Researcher: The starting design is a 91-residue minibinder against a ubiquitin-like domain-containing protein from Sordariomycetes.

Target sequence: MADVESQISVRFRHGIHTIYLFLDPSESFSAVSKELLTLLHDRYPGGLTSTLEPEKTTPIPQSSVNAFAYAVLTVPNDPSRGWKKLDIGSDQEHTLTKCGIKDNSVVAFTFPHATDDQDDIVFDVEWPRDDEEMYE

Starting binder: DSEYAREILKVAKSIKKKPVLAQMKYILRMMKKLGFKKQLKKYSGELKKAFALAKKGTLRSKRKAVALILNVMSDILAENGVIMSPNIPDN

Folding the sequences together gives this model.
């Protein structure tokens, strides 16, 4: 039996936000998306802050069905190399484990439009600036 | 100041290993020491929800409680220009 203490912590990123969830690694991305969407509506009914200057917000979708795309950094610790979109399955059935998500992973998310080409999906994540406000 | 933020993020990395109520109190105490007492008042509703979740006593509700506190902390830090780097060094 998988023990309840096997849950992992995942840091979901969009814009300036870091959103922590504790998840069972055997959960499907469909279940993850439902849990994340519930949190987003509860805490961010006015939308997510994509940037502070200029201030830009992103509206929260009403349904989790195919509303989310997820990505990890192509090269760990190097955001300049961009994001690698995760293959979560056509019905979002793939699990965190199948997608290689481990404890303390950083996962970007975004809400692609139905008309967006898969190659056109952009993951908006703010990072610290070079000369100030940076943890190393 | 950045030392406090780093310490709070270390708690997030070890959260599943320690008593939930102690971790929640520690995070809030550190945020007050960082000078974010007024900002914490803005999130008093979320904080009340977090303690209510912890009182339910199940492991899942306790972990949701800690996650909510961490998410309040993360929002306050981000609103004040403290943004998470791609990785947190091990010291």
């Amino acid at each position: 039996m998988a023990d309840v203490e096997s849950q992992i912590s995942v840091r979901f990123r969009h814009g300036i936000h870091t959103i922590y969830l504790f998840l069972d690694p055997s959960e499907s991305f469909s279940a993850v998306s439902k849990e994340l969407l519930t949190l987003l509506h509860d805490r961010y009914p006015g939308g997510l802050t994509s940037t502070l200057e200029p201030e830009k917000t992103t509206p929260i979708p009403q349904s989790s069905v195919n509303a989310f795309a997820y990505a990890v950094l192509t090269v760990p610790n190097d955001p300049s190399r961009g994001w690698k979109k995760l293959d979560i399955g056509s019905d979002q059935e793939h699990t965190l484990t199948k997608c290689g998500i481990k404890d303390n992973s950083v996962v970007a998310f975004t809400f692609p439009h139905a008309t967006d080409d898969q190659d056109d999906i952009v993951f908006d994540v703010e990072w610290p600036r070079d000369d100030e406000e940076m943890y190393e | 100041d950045s030392e406090y933020a780093r310490e709070i993020l270390k708690v997030a990395k070890s959260i599943k290993k320690k008593p939930v109520l102690a971790q929640m109190k520690y995070i809030l105490r550190m945020m007050k020491k960082l000078g974010f007492k007024k900002q914490l008042k803005k999130y008093s509703g979320e904080l009340k929800k977090a303690f209510a979740l912890a009182k339910k006593g199940t492991l899942r509700s306790k972990r949701k409680a800690v996650a909510l506190i961490l998410n309040v902390m993360s929002d306050i830090l981000a609103e004040n220009g403290v943004i998470m780097s791609p990785n947190i060094p091990d010291n």

How does it sit?

Modeller: Its fourth helix lies along the target strand carrying T18, Y20 and F22, with binder D75 pairing with target R43. Its tail loop rests on target I16, N77, W127 and P128. All structures here, and all verdicts on whether binding rises, falls or holds, are computed rather than measured.

Researcher: What impact do D1S, L9F, K17Q and S85P have on binding strength?

Modeller: Predicted binding increases greatly, making this the current lead. In the tail, serine only brushed the target, while proline settles against target P128, perhaps stiffening the loop. F9 in the first helix grazes target Y20, and positions 1 and 17 make no lasting contact. No mutation can be credited alone.

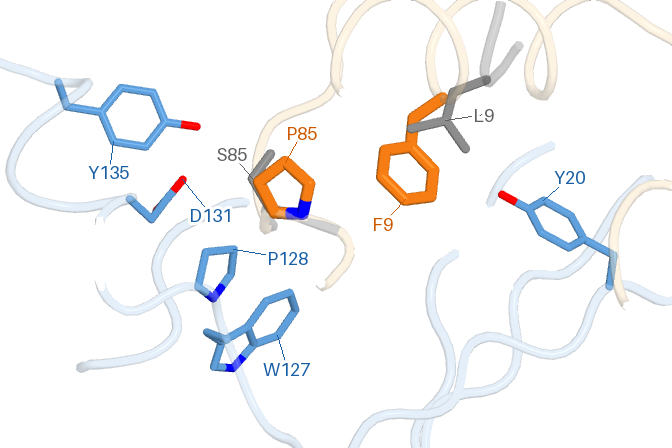
S85P and L9F near target P128 and Y20, with old side chains gray, new ones orange and target residues blue. Throughout, dashed lines are the polar contacts of just the one model drawn; some don't hold up in repeat predictions, and the text doesn't count them.

Researcher: Any binding penalty from adding F9Y, K16L, G81A and N87R?

Modeller: Yes, a large predicted penalty. Leucine at loop position 16 still touches target F22, but lacks the amine that paired with target D103 and hydrogen-bonded to Q7. R87 also gives up the tail's contact with target N77.

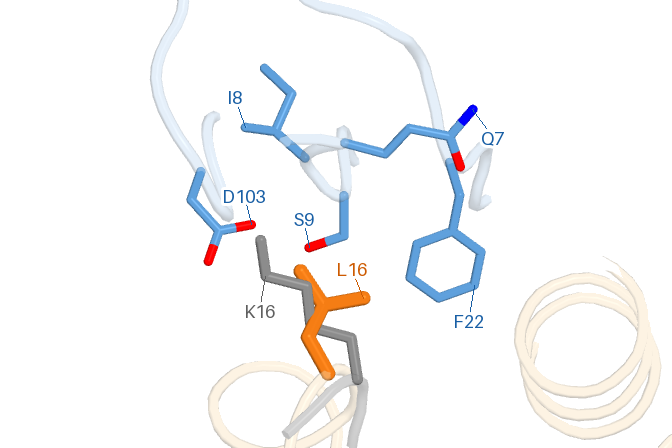
K16L beside target Q7, F22 and D103.

Researcher: Would E46D, L70D, I83E and P85L leave binding any different from the current lead's?

Modeller: Yes, it is predicted to be much weaker, with no reliable placement. L70 covered target Y20 and I83 nestled against target W127 and E126. Acids there may be costly to bury, and E83 could repel that glutamate.

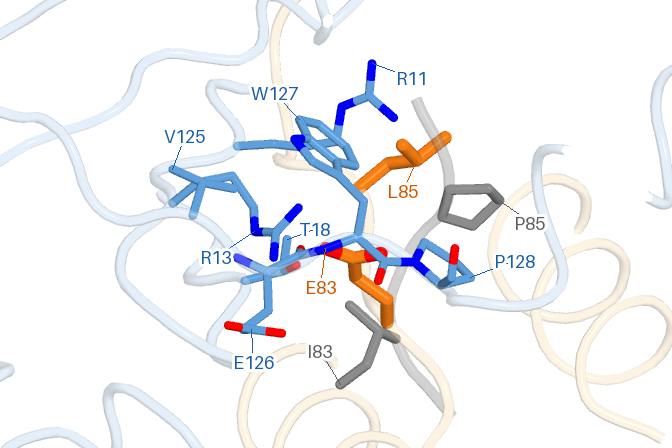
I83E and P85L, overlaid on the earlier pose, near target E126, W127 and P128.

Researcher: How do L59N, R60I, L70M and D75W in the fourth helix affect binding?

Modeller: Computed binding drops sharply, and the binder shifts. W75 leans on target R43 but loses aspartate's salt bridge to it and hydrogen bond to target Y44, a plausible cost. N59 lets go of target V4, although I60 reaches target F22.

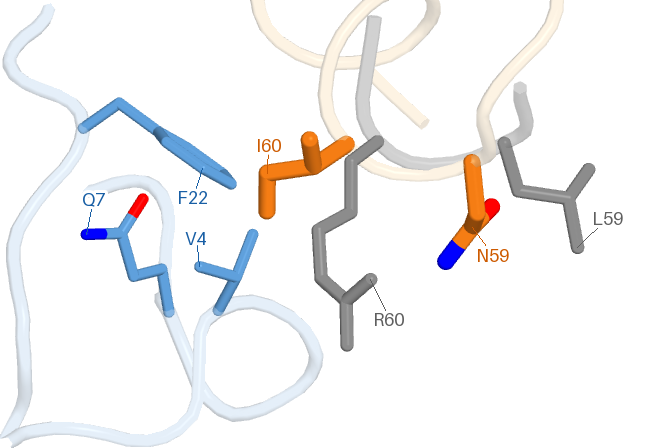
R60I and L59N near target V4, Q7 and F22, with the old binder overlaid on the new pose.

Researcher: Is there a penalty for V72I, M84D, P85S and N87F?

Modeller: Yes, the prediction is weaker. In the tail, D84 trades methionine's packing on target R11 and T18 for a salt bridge to R11, and S85 loosens from target P128. F87 reaches target P79, but the new contacts apparently don't compensate.

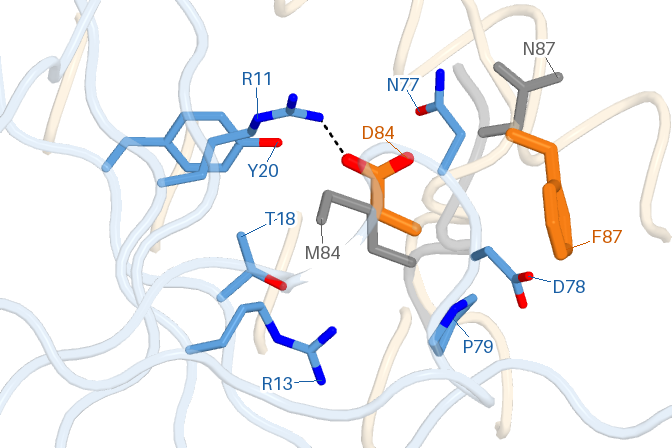
M84D and N87F near target R11, T18, N77 and P79.

Researcher: Would R6W, N71Q, P86V and N87D make a difference?

Modeller: Yes, much weaker binding is expected. N71, midway along the fourth helix, hydrogen-bonded to the backbone of target Y20. The longer glutamine bonds to target T18 and Y44 instead, so exact reach may matter. V86 retains proline's partners.

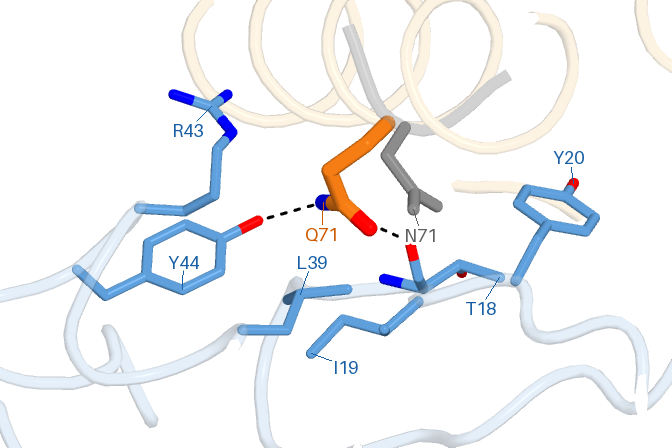
N71Q among target T18, Y20 and Y44.

Researcher: What is the impact of L68E, V72I, I83Y and M84D?

Modeller: Modelled binding falls steeply, and the pose moves. E68 in the fourth helix pairs with target R43 but sits near the target's acidic D42. Y83 gains backbone hydrogen bonds yet leaves target W127 and P128, perhaps too bulky for isoleucine's place.

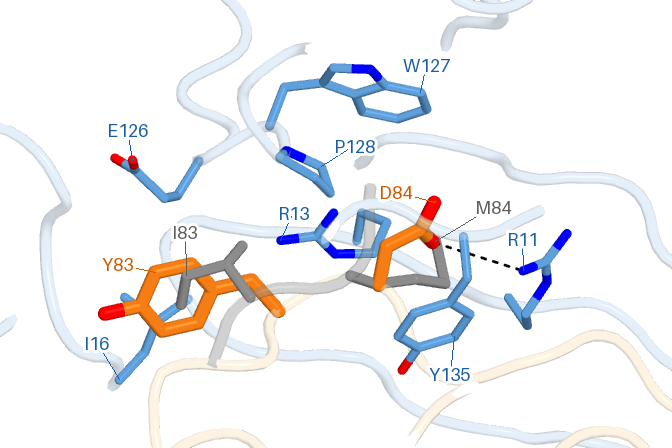
M84D and I83Y near target R11, W127 and P128.

Researcher: Any cost to Y43E, E46Q, L70Y and M84W?

Modeller: Yes, a heavy predicted cost. In the third helix, the salt bridge to target R43 passes from binder position 46 to 43. Y70 and W84 both press on target Y20, where smaller residues sat, and that crowding may explain why the binder shifts.

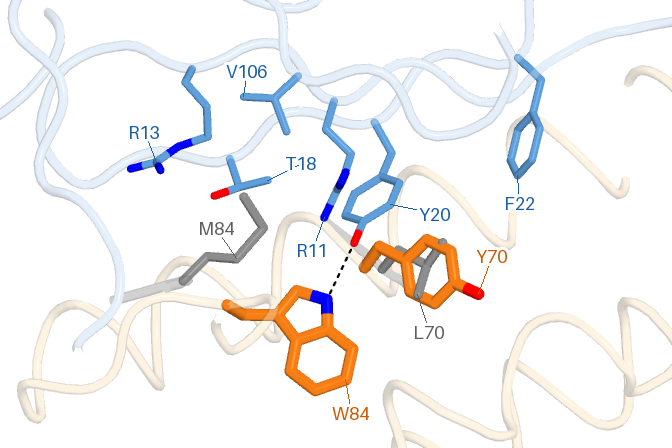
M84W and L70Y around target T18 and Y20.

Researcher: Would R63K, V72I, I83Y and M84E change binding?

Modeller: Yes, it weakens in the prediction. K63 in the fourth helix keeps target F22 but loses arginine's hydrogen bond to the backbone of target V4. Y83 again leaves target W127, and E84 abandons methionine's packing. Any of these could contribute.

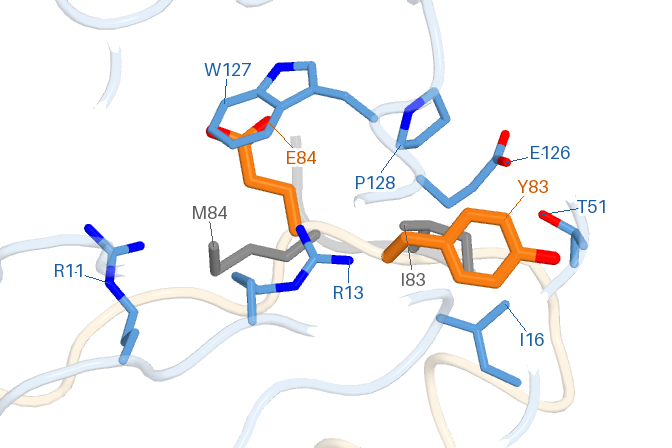
I83Y and M84E near target R11, I16 and W127.

Researcher: What do Q23D, L28E, S74T and I83K do to binding strength?

Modeller: Predicted strength increases, and this becomes the current lead. K83 keeps isoleucine's packing, presumably through its long carbon chain, and adds a salt bridge to target E132. In the second helix, previously idle position 23 now hydrogen-bonds to target Y20 and N104, while E28 stays clear. T74 preserves serine's bond to target T18. The pose shifts, bringing binder I15 and V20 onto target F22, so credit cannot be divided.

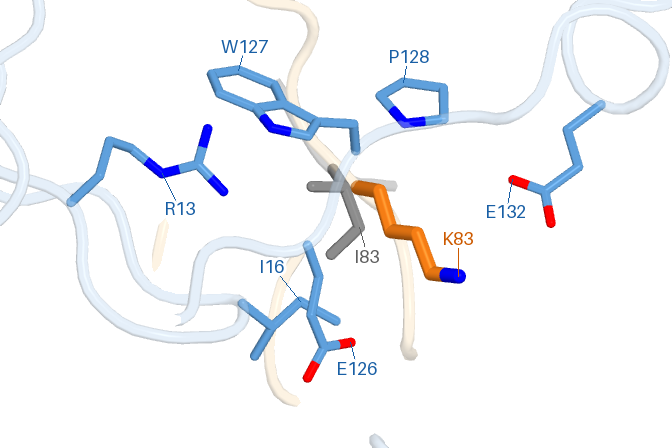
I83K near target E126, W127 and E132.

Researcher: Any penalty from adding V20L, A78V, N87D and I88W to that?

Modeller: Yes, the computed penalty is large. D87 and W88 make backbone bonds to target R11, but L20 leaves target F22, and binder D23 loses its bond to target Y20. Larger residues at 20, or at 78 against target I16, may push the binder out of position.

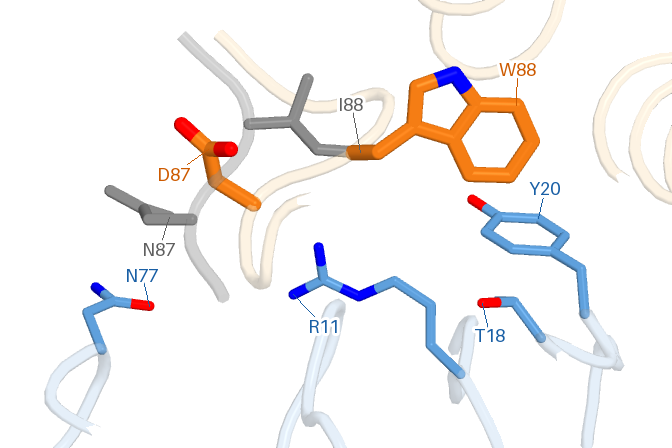
I88W and N87D near target R11 and N77.

Researcher: Would V20S, Y43N, D75A and A78Q bind any differently?

Modeller: Yes, far more weakly by prediction, with no dependable pose. Alanine cannot reproduce D75's bonds to target R43 and Y44, and serine offers target F22 less nonpolar surface than valine did.

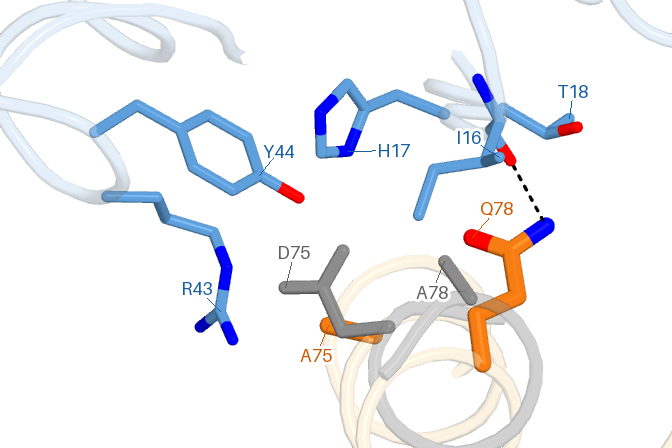
A78Q and D75A near target I16, R43 and Y44.

Researcher: What effect do V20E, V72Y, D75E and A78M have?

Modeller: Expected binding decreases greatly, and the placement is uncertain. E75 keeps the charge but may overreach target R43. E20 would put an acid against target F22, and methionine needs more room than alanine beside target I16.

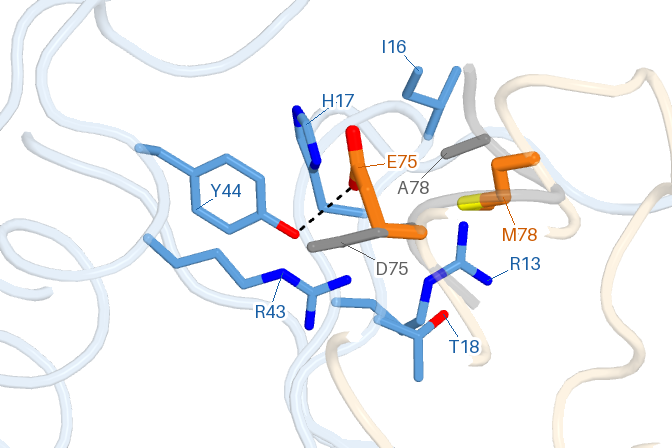
D75E and A78M near target I16, R43 and Y44.

Researcher: Do I15V, Q17R, D75N and I88D carry a penalty?

Modeller: Yes, a severe one is predicted, without a trustworthy pose. N75 keeps aspartate's size but lacks the charge for target R43. Binder I15 and Q17 both lay against target F22, so changing them may hurt too.

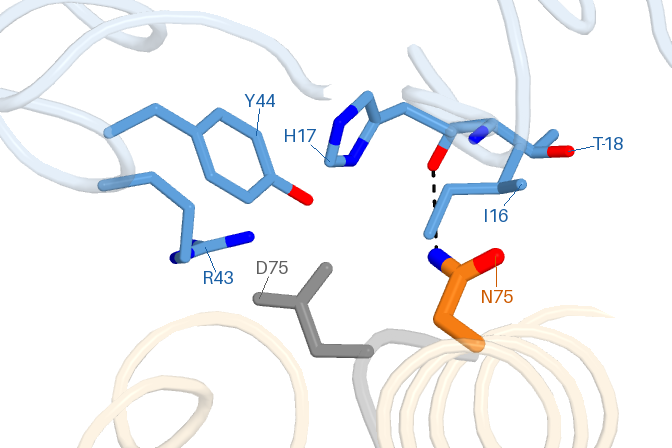
D75N near target R43 and Y44.

Researcher: Would V20K, L68V, A78L and P86L alter binding?

Modeller: Yes, modelled binding is much weaker, and no convincing pose emerges. P86 fitted against target N77, P79 and W127, and leucine may sacrifice its compact rigidity. Positions 20 and 78 also grow again at contacts that seem to suit small residues.

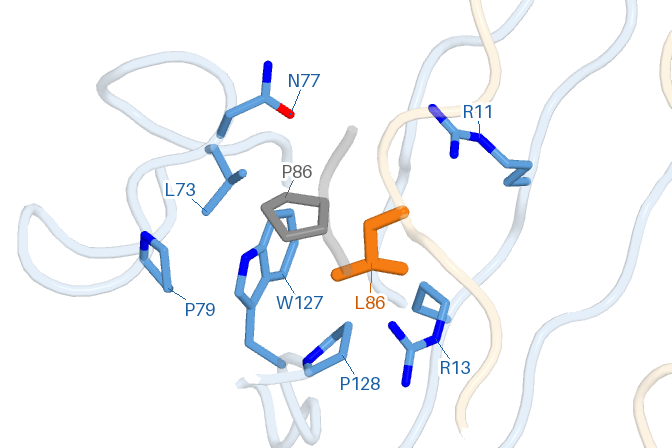
P86L near target N77, P79 and W127.

Researcher: What impact do Y43W, E46I, R63Q and L68H have?

Modeller: Predicted binding decreases greatly. Q63 retains target F22 but loses arginine's reach to target V4 and Q7. W43 and I46 lose light contacts with target R43, while H68 hydrogen-bonds to it. These modest changes don't fully explain the drop.

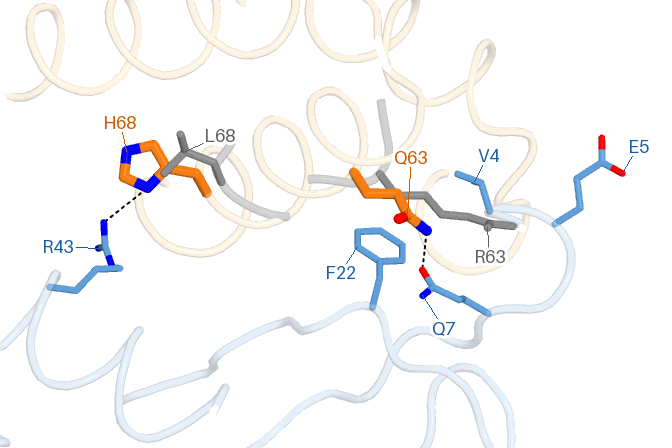
R63Q and L68H near target V4, F22 and R43.

Researcher: Any penalty from V20H, I27Y, N71F and A78Y?

Modeller: Yes, a large computed one, with the pose unresolved. Phenylalanine cannot make N71's hydrogen bond to the backbone of target Y20, and all these mutations add rings where space may be tight.

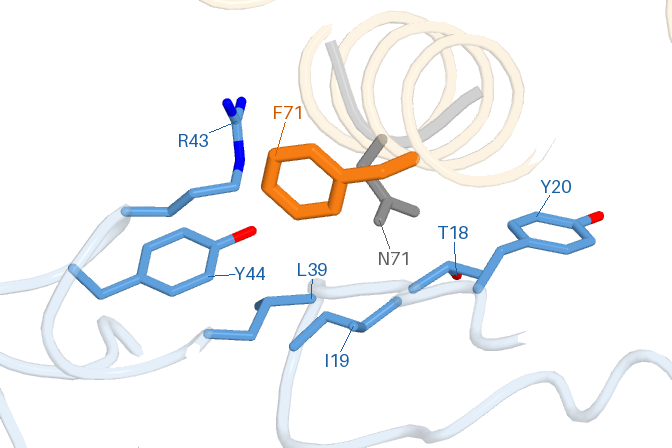
N71F, overlaid on the earlier pose, near target I19 and Y20.

Researcher: Would E46K, R63Q, D75I and V82K differ from the current lead?

Modeller: Yes, binding is predicted to be far weaker, with no credible pose. I75 removes the acid facing target R43, and K46 could repel that same arginine. Q63 again shortens the side chain that reached target V4.

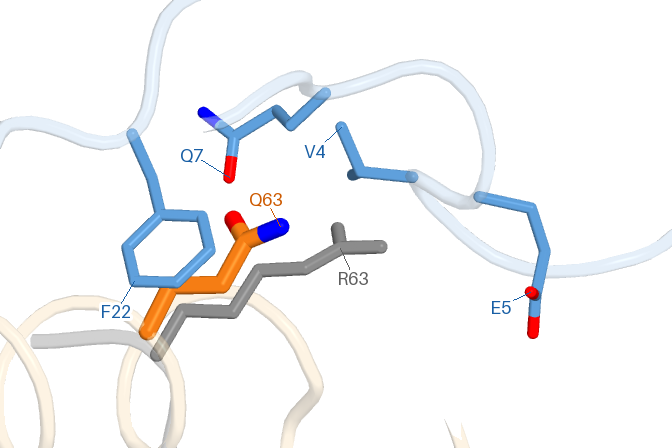
R63Q, overlaid on the earlier pose, near target V4, Q7 and F22.

Researcher: How do Q17F, R63S, V66F and P86V affect binding strength?

Modeller: It decreases in the model. F17 and F66 both touch target F22, as their predecessors did, but the hydrogen bonds from positions 17 and 63 to the target backbone vanish. V86 adds target L73, yet neighbouring P85 leaves target P128. Added nonpolar bulk seemingly doesn't make up for these losses.

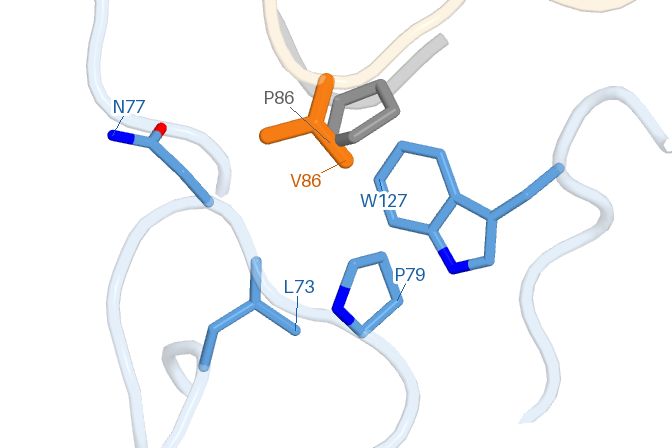
P86V among target L73, N77, P79 and W127.

Researcher: Which design is best overall?

Modeller: The round ten design, carrying D1S, L9F, K17Q, Q23D, L28E, S74T, I83K and S85P. It is predicted to bind far better than the start, with a confidently modelled interface.

Final binder: SSEYAREIFKVAKSIKQKPVLADMKYIERMMKKLGFKKQLKKYSGELKKAFALAKKGTLRSKRKAVALILNVMTDILAENGVKMPPNIPDN

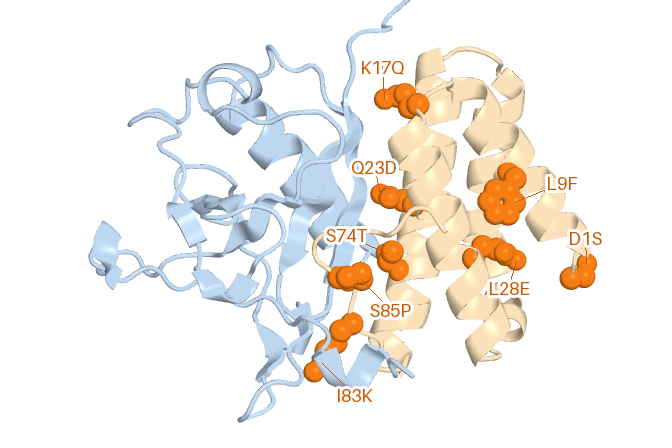
The final complex, target pale blue and binder pale orange, with side chains changed from the start as orange spheres.

Researcher: What does this target want from a binder?

Modeller: Mutations always came in groups, so these preferences are inferences. The predictions favor a fourth helix fitted closely to the target strand: N71 and T74 bonding to its backbone, L70 on target Y20, a small alanine at 78, and aspartate at 75 for target R43 and Y44. Around target F22, they favor nonpolar I15, V20 and V66, flanked by hydrogen bonds from Q17 and R63, with D23 bonding to target Y20 and N104. In the tail, they favor lysine at 83 reaching target E132, methionine at 84, and prolines at 85 and 86.

They disfavor replacing D75, even with glutamate or asparagine, enlarging positions 20, 71 or 78, shortening R63, and putting acids at 70, 83 or 84.